The target is a type III effector from Alteromonadaceae: MSYTRLEELVAHLSEAPNTIAFGDVISLIDNTFFFTPTAFENGVIKNQENQNNGSCKLLALGQYLDLSNEQTLALFGSFYRDDVLNHPEGDDHGNIRNFMQTGHAGVTFEQFPLVLKG

The starting design is a 92-residue minibinder: QEVSSAEEFAASRFFMRVLRFRQSPEFQRVRDERFREAFKAFNRRVFGYVAAIFRGAASRAEARRLVAEMRTALGKELDELQARAEELLRRQ

Structure prediction before any mutation:
Amino acid sequence: MSYTRLEELVAHLSEAPNTIAFGDVISLIDNTFFFTPTAFENGVIKNQENQNNGSCKLLALGQYLDLSNEQTLALFGSFYRDDVLNHPEGDDHGNIRNFMQTGHAGVTFEQFPLVLKG
Amino acid sequence: QEVSSAEEFAASRFFMRVLRFRQSPEFQRVRDERFREAFKAFNRRVFGYVAAIFRGAASRAEARRLVAEMRTALGKELDELQARAEELLRRQ
């Protein structure tokens, strides 16, 4: 289900976080914020500018809204629920897997990538 | 253009006040840990109100009550947080 405002995502996170779709959250971010690609660290993962922009957007949104680590993971949708959780020994989705270890405390942006539109 | 209920409209306007404060230069420059924890707790309560009004099981009567609380108690808390941020920046 697409979102037209941040409040709808907030409510969705409270009611049924396991049904959130990655693409719907990315669309909401792109419609709500100006995004500036930026370098960011996520624990031991070093991301250069324009590397992993989906993770950049979602991790930044989690900080912006002060979401818990688990709520932030929920934003990754099936990439988290299926690809990562069903394959604990996998090496894909490094930003998701590392965020499970160090959470928001391990995430720093060279500059904050989201500015609210309007 | 969708028409939202009066309660959703009021809640959305308050939510936008909170987000605009979070985006403000004042908020972004404050580094005090106690302030950050106070805002985190406040924000969590705001999220609870939003969830109850937009997608929760709140009746219209309950939603009206929640909006009234947002306008009074939460509004006062937001004003106090804004004033505290300004004071902390003056000292930094």

The site spans two helical stretches of the target, Leu6 to Glu15 and Gln63 to Leu65, along with neighbouring loops and a strand at Leu114 to Leu116. It combines hydrophobic residues such as Val10, Leu65 and Leu67 with charged ones such as Arg5, Glu7, Glu15 and Asp66. The binder meets this surface with its first and third helices. All structures here, and the effect of every swap, are inferred from computer predictions rather than measured.

## Candidate 1: R22F

On this prediction, R22F would make binding much weaker than in the starting design, which is the running best. Binder Arg22, in helix 1, donates a hydrogen bond to the backbone of target Gln63. A phenylalanine side chain has no donor, which may explain the loss, although the candidate cannot be placed reliably on the target.

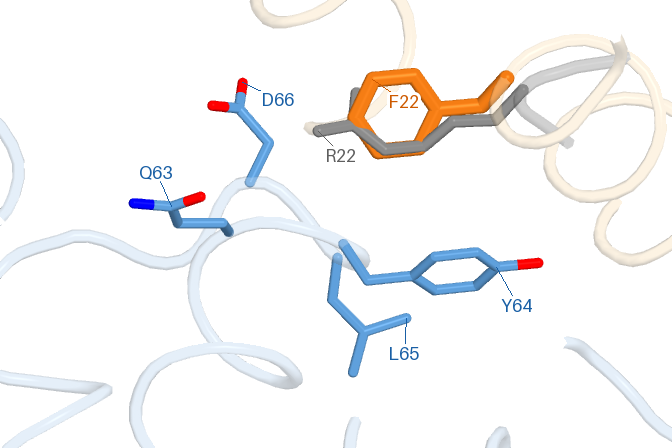
R22F laid onto the earlier design's pose, with the old side chain gray, the new one orange, and target Gln63, Tyr64, Leu65 and Asp66 blue. Dashes in these pictures mark polar contacts in a single prediction; the description keeps to bonds found in a majority of the models.

## Candidate 2: R22M/V50N

With R22M/V50N, predicted binding goes down sharply. Methionine cannot reproduce the arginine's bond to target Gln63, and in helix 3 a polar asparagine replaces the valine that rests against target Glu7 and Val10. The modelled pose is uncertain, and either swap could be responsible.

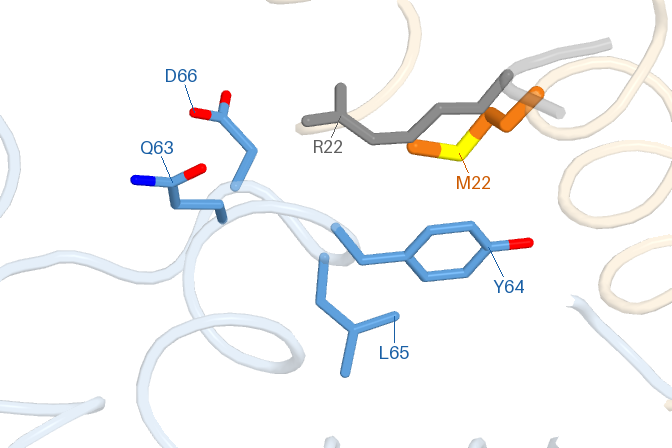
R22M beside target Gln63, Tyr64, Leu65 and Asp66.

## Candidate 3: N43V

After N43V, the expected affinity for the target is lower. Binder Asn43, in helix 3, hydrogen-bonds to the backbone of target Leu65. Valine is similar in size but lacks the amide, so it may leave that backbone without a partner. Its own contacts remain unresolved.

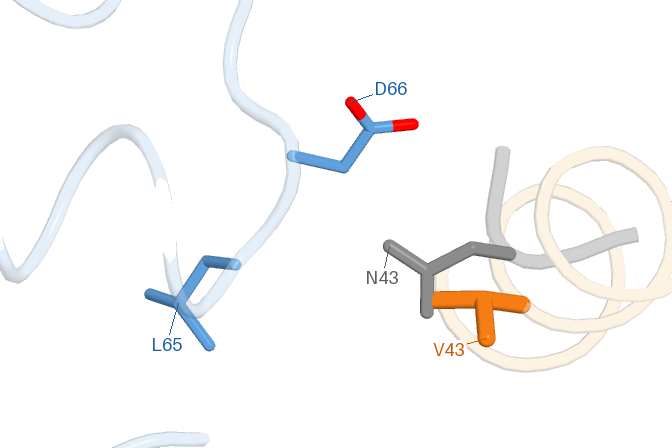
N43V with target Leu65 and Asp66.

## Candidate 4: F15V/K40T

F15V/K40T is predicted to impair binding severely. Binder Phe15, in helix 1, covers target Leu6, Glu7 and Val10, whereas Lys40 in helix 3 only grazes target Asp66. Losing the broad aromatic ring seems the likelier cause, but the swaps come together and yield no dependable complex to inspect.

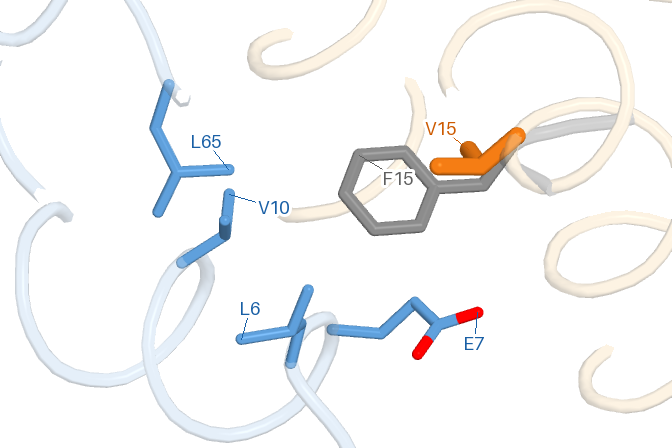
F15V overlaid on the earlier pose, with target Leu6, Glu7, Val10 and Leu65.

## Candidate 5: R22L

As modelled, R22L would make binding weaker. The penalty is smaller than with phenylalanine, though the binder's placement is again uncertain. Leucine cannot hydrogen-bond to the backbone of target Gln63 either, suggesting that hydrophobic bulk is a poor substitute for this polar contact.

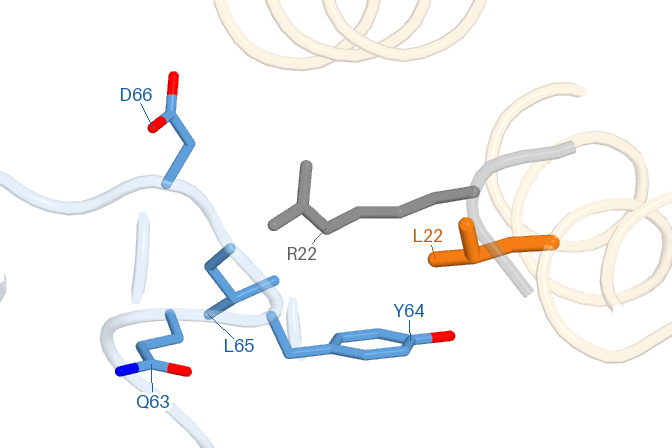
R22L near target Gln63, Tyr64, Leu65 and Asp66.

## Candidate 6: R22L/R55L

With R22L/R55L, computed binding goes far down. Binder Arg55, in helix 3, lies against target Ala11 and Glu15, and neither new leucine can be located with confidence. Because the pair fares worse than R22L alone, Leu55 appears to add a cost, perhaps by setting a nonpolar group beside the glutamate.

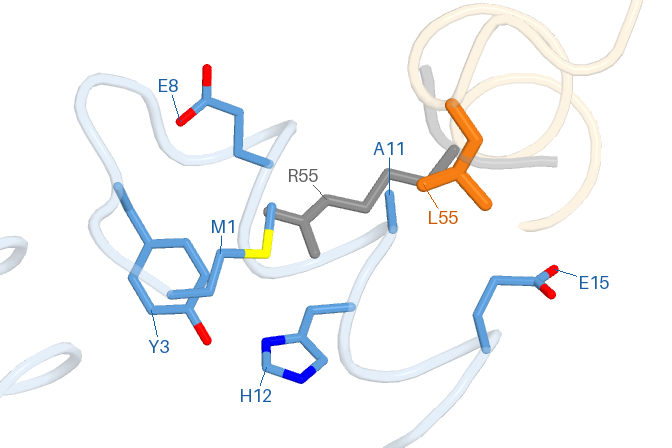
R55L with nearby target residues, including Ala11, His12 and Glu15.

## Candidate 7: F47R

After F47R, the predicted affinity is much lower. Binder Phe47, in helix 3, sits on the hydrophobic patch formed by target Val10, Leu65 and Leu67. No trustworthy pose emerges with arginine, plausibly because its charge would have to shed water among side chains that cannot compensate.

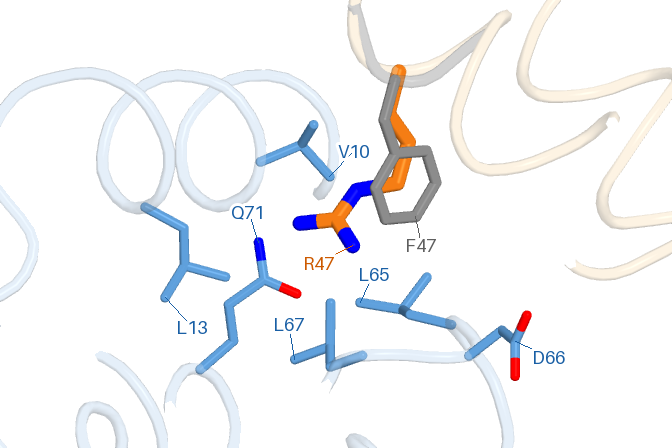
F47R overlaid on the earlier pose, with target residues including Val10, Leu65 and Leu67.

## Candidate 8: S12W

S12W is expected to impair binding greatly. The small hydroxyl of binder Ser12, in helix 1, hydrogen-bonds to target Glu7. Tryptophan may both break that bond and crowd the interface, though the modelled complex is too uncertain to show it.

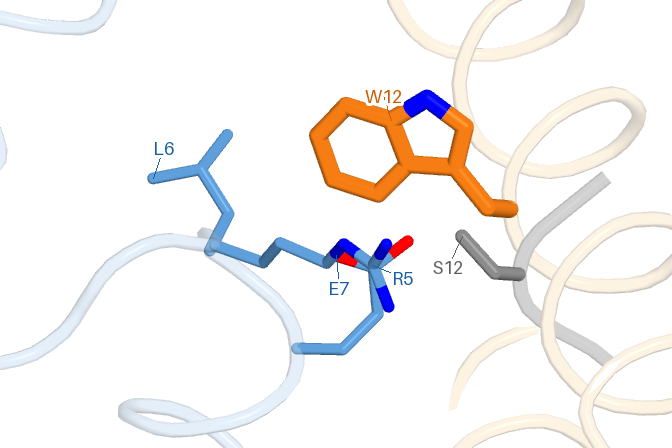
S12W beside target Arg5, Leu6 and Glu7.

## Candidate 9: V50Y

On this prediction, V50Y would make binding far weaker. Binder Val50 fits against target Glu7 and Val10, while the tyrosine variant finds no convincing arrangement. Together with the earlier pair containing V50N, this suggests a space suited to a compact, nonpolar side chain.

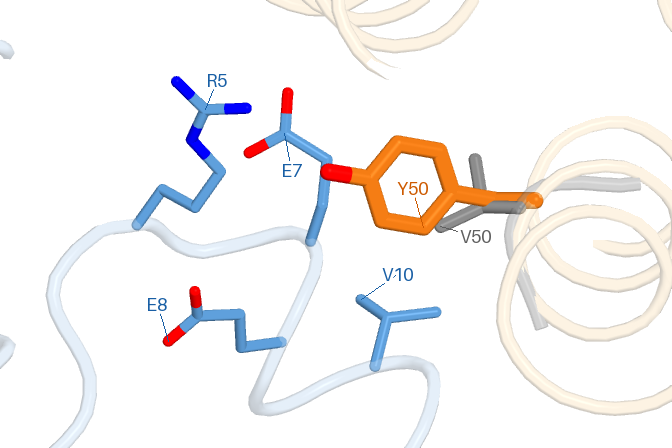
V50Y overlaid on the earlier pose, with target Arg5, Glu7, Glu8 and Val10.

## Candidate 10: R55S

With R55S, predicted binding goes up substantially, and this candidate becomes the running best. Where binder Arg55 leans on target Ala11 and Glu15 without forming a salt bridge, serine both touches Glu15 and hydrogen-bonds to it. Elsewhere, binder Glu8 gains a salt bridge with target Arg5.

The shorter side chain may let the binder settle more favorably. An opposite charge is not automatically the best partner for a glutamate, since geometry matters too.

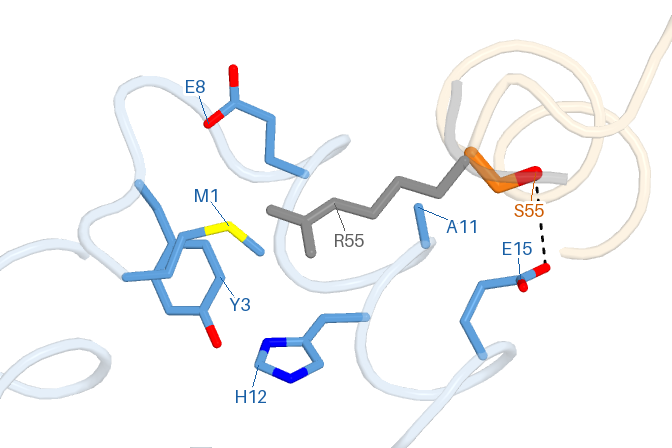
R55S with surrounding target residues, including Ala11, His12 and Glu15.

## Candidate 11: E8Q/R22H

After E8Q/R22H, the modelled affinity is much lower than that of the running best, which now carries R55S. Glutamine removes the charge that pairs binder Glu8, in helix 1, with target Arg5. Histidine is polar but may be too short to reach target Gln63 as arginine does. The pose is unreliable, and the two effects cannot be separated.

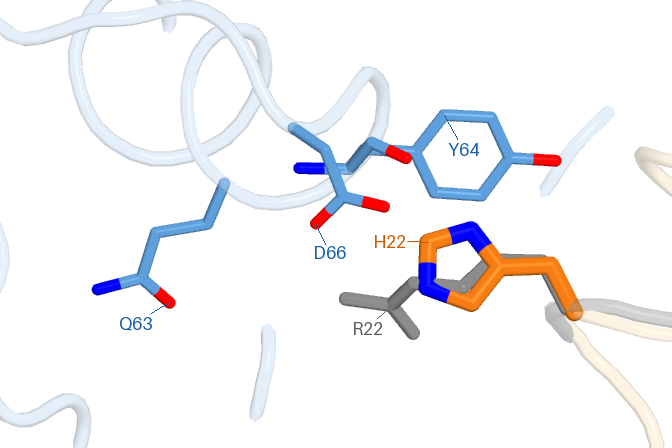
R22H overlaid on the earlier pose, with target Gln63, Tyr64 and Asp66.

## Candidate 12: Q23F/N43R

Q23F/N43R is predicted to impair binding heavily. Binder Gln23, in helix 1, contacts target Tyr64, Val115 and Leu116 and hydrogen-bonds to the Leu116 backbone. Phenylalanine gives up that bond and lies against Tyr64 and Phe112. Binder Arg43 keeps the asparagine's bond to the target Leu65 backbone and adds one to that of Tyr64, but loses a hydrogen bond to Asp66.

Binder Glu8, Arg22 and Phe47 also lose their respective links to target Arg5, Gln63 and Leu67, suggesting that the added bulk shifts the wider interface.

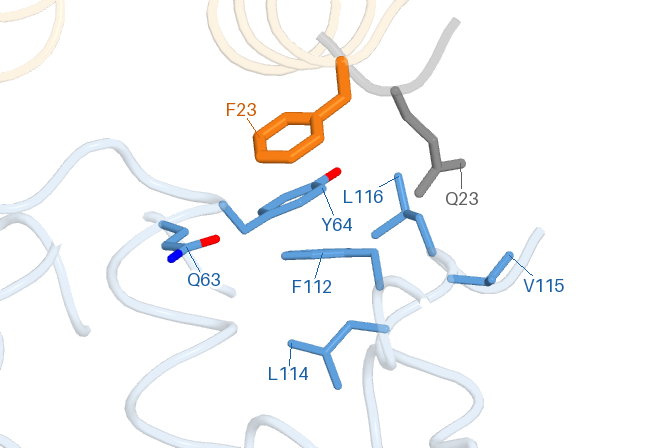
Q23F among target residues including Tyr64, Phe112, Val115 and Leu116.

## Candidate 13: R20Q

As computed, R20Q would make binding weaker. Binder Arg20, in helix 1, only skims target Leu116 and Gly118, whereas glutamine hydrogen-bonds to the Gly118 backbone. Binder Arg22 also gains contact with target Tyr64, but the salt bridge from binder Glu8 to target Arg5 disappears. These mixed changes do not clearly explain the decline, and a new hydrogen bond evidently guarantees no benefit.

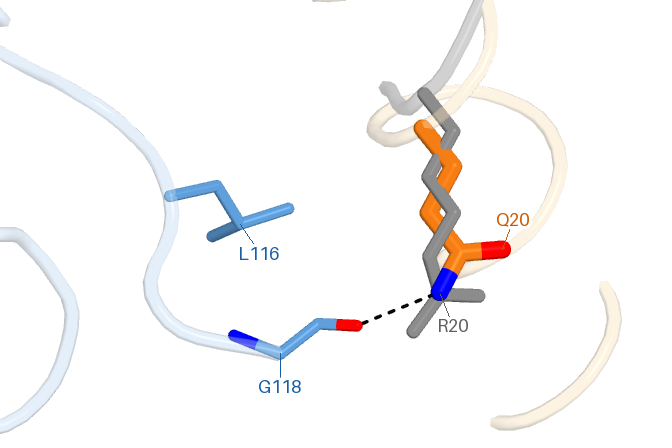
R20Q with target Leu116 and Gly118.

## Candidate 14: A57K

With A57K, expected binding goes up, and the swap joins R55S in the running best. Binder Ala57, in the loop after helix 3, scarcely reaches target Glu15. Lysine lays its long side chain against that glutamate and forms a salt bridge. The benefit probably comes from adding a complementary charge at the rim of the interface.

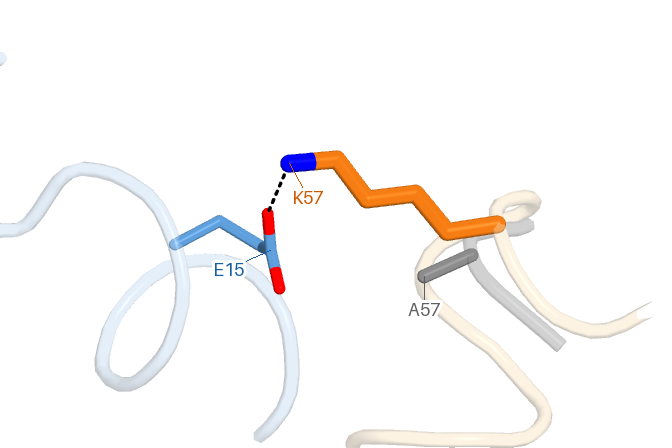
A57K beside target Glu15.

## Candidate 15: F54H/S55I

After F54H/S55I, the predicted affinity is far lower. Binder Phe54, in helix 3, spans target Arg5 and Glu7, but histidine retains only Glu7. Isoleucine touches target Ala11 as well as the serine's partner Glu15, while binder Lys57 stops packing against Glu15. A new contact between binder Phe15 and target Leu6 does not compensate. The smaller ring, the nonpolar bulk near Glu15, or both could be at fault.

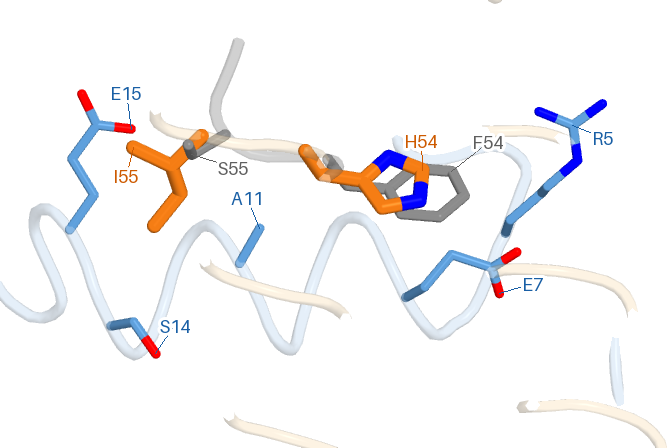
F54H/S55I with target Arg5, Glu7, Ala11, Ser14 and Glu15.

## Candidate 16: A6P

A6P probably impairs binding, according to the prediction. Neither alanine nor proline at this helix 1 position has a consistent partner on the target. Binder Ser4 gains a hydrogen bond to target Arg5, while binder Asn43 loses its bond to target Asp66. The effect seems indirect, perhaps because proline's constrained backbone alters the start of the helix.

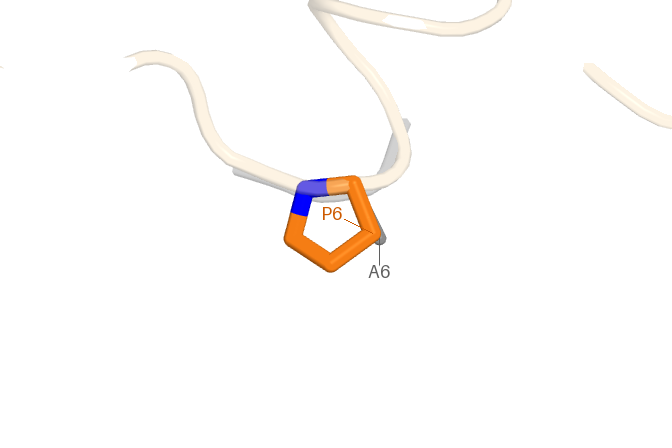
A6P, with no target residue close enough to be drawn.

## Candidate 17: S12K/Q23F

On this prediction, S12K/Q23F would make binding much weaker. Despite its positive charge, binder Lys12 merely rests against target Glu7, where serine makes a hydrogen bond. Binder Phe23 leaves target Val115 and Leu116 for Gln63, Tyr64 and Phe112. Hydrogen bonds also vanish between the binder's Leu19 backbone and target Tyr64, and between binder Arg22 and target Gln63.

Both candidates containing Q23F lose that Arg22 bond, hinting that the ring disturbs its neighbour, though neither isolates the swap.

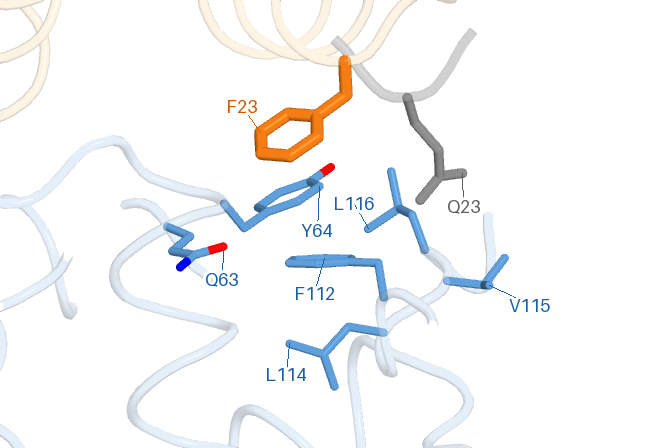
Q23F with target residues including Gln63, Tyr64, Phe112 and Leu116.

## Candidate 18: E8Y/Q23M

With E8Y/Q23M, computed binding stays about level, and the running best is unchanged. Binder Tyr8 only brushes target Arg5, so the salt bridge is gone. Binder Met23 trades the glutamine's contacts with target Val115 and Leu116 for Tyr64 and Phe112.

Binder Phe15, Leu19 and Arg22 gain packing against target Val10, Leu65 and Asp66, respectively. Meanwhile, binder Leu19 and Asn43 lose hydrogen bonds to target Tyr64 and Asp66, and binder Ser55 no longer rests on target Glu15. The new packing may roughly offset these losses.

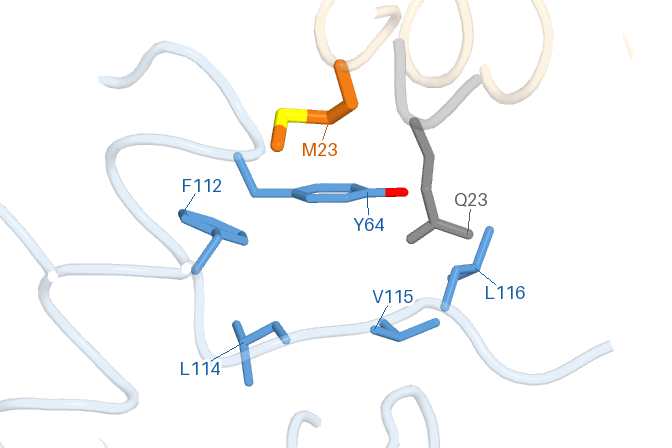
Q23M near target Tyr64, Phe112, Leu114, Val115 and Leu116.

## Candidate 19: F9E/F47L

After F9E/F47L, the modelled affinity is higher, and both swaps enter the running best. Binder Phe9, in helix 1, makes no lasting contact, whereas glutamate forms a salt bridge with target Arg5. Binder Leu47 remains on target Val10 but gives up the phenylalanine's contacts with Leu65 and Leu67.

Binder Gln23 gains a hydrogen bond to target Tyr64, binder Arg44 gains one to the target Asp66 backbone, and binder Ala51 meets target Val10. The new charge pair may help, and the smaller leucine may let helix 3 sit closer, but neither swap can be credited alone.

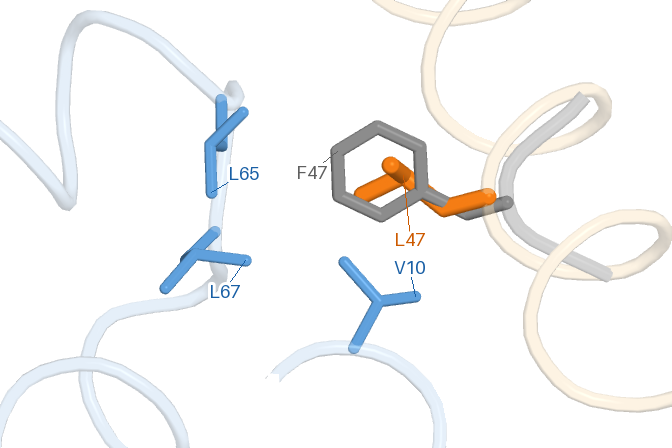
F47L beside target Val10, Leu65 and Leu67.

## The resulting design and the target's preferences

The best design overall carries F9E/F47L/R55S/A57K and is predicted to bind far better than the start: QEVSSAEEEAASRFFMRVLRFRQSPEFQRVRDERFREAFKAFNRRVLGYVAAIFSGKASRAEARRLVAEMRTALGKELDELQARAEELLRRQ

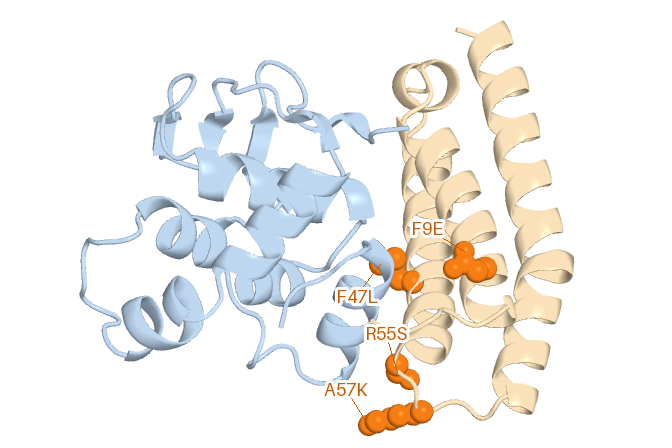
The whole final complex, with the target pale blue, the binder pale orange and the side chains that differ from the start as orange spheres.

The predictions favor a nonpolar centre over target Val10, supplied by binder Leu47, Val50 and Ala51. Position 47 accommodates phenylalanine or leucine, while position 50 appears to need a compact side chain. Nearby, binder Phe15 and Phe54 lay their rings against target Glu7, and binder Leu19 meets target Tyr64.

Around that centre, they favor polar groups of suitable reach. Binder Arg22 and Asn43 bond to the target backbone at Gln63 and Leu65, and the small binder Ser12 bonds to target Arg5 and Glu7. Binder Gln23 holds the target strand at Leu116, although methionine is tolerated alongside E8Y. At the edges, target Glu15 is best served by a small, polar Ser55 and a positive Lys57 on the binder, and target Arg5 pairs with an acidic residue such as binder Glu9.

The same predictions argue against replacing binder Arg22 or Asn43, putting a positive charge at position 47, or placing large rings at 12 or 50. Proline at 6 and glutamine at 20 are also disfavored. With less certainty, since the evidence comes from paired swaps, they discourage phenylalanine at 23, branched hydrophobic residues at 55, and smaller side chains at 15 or 54.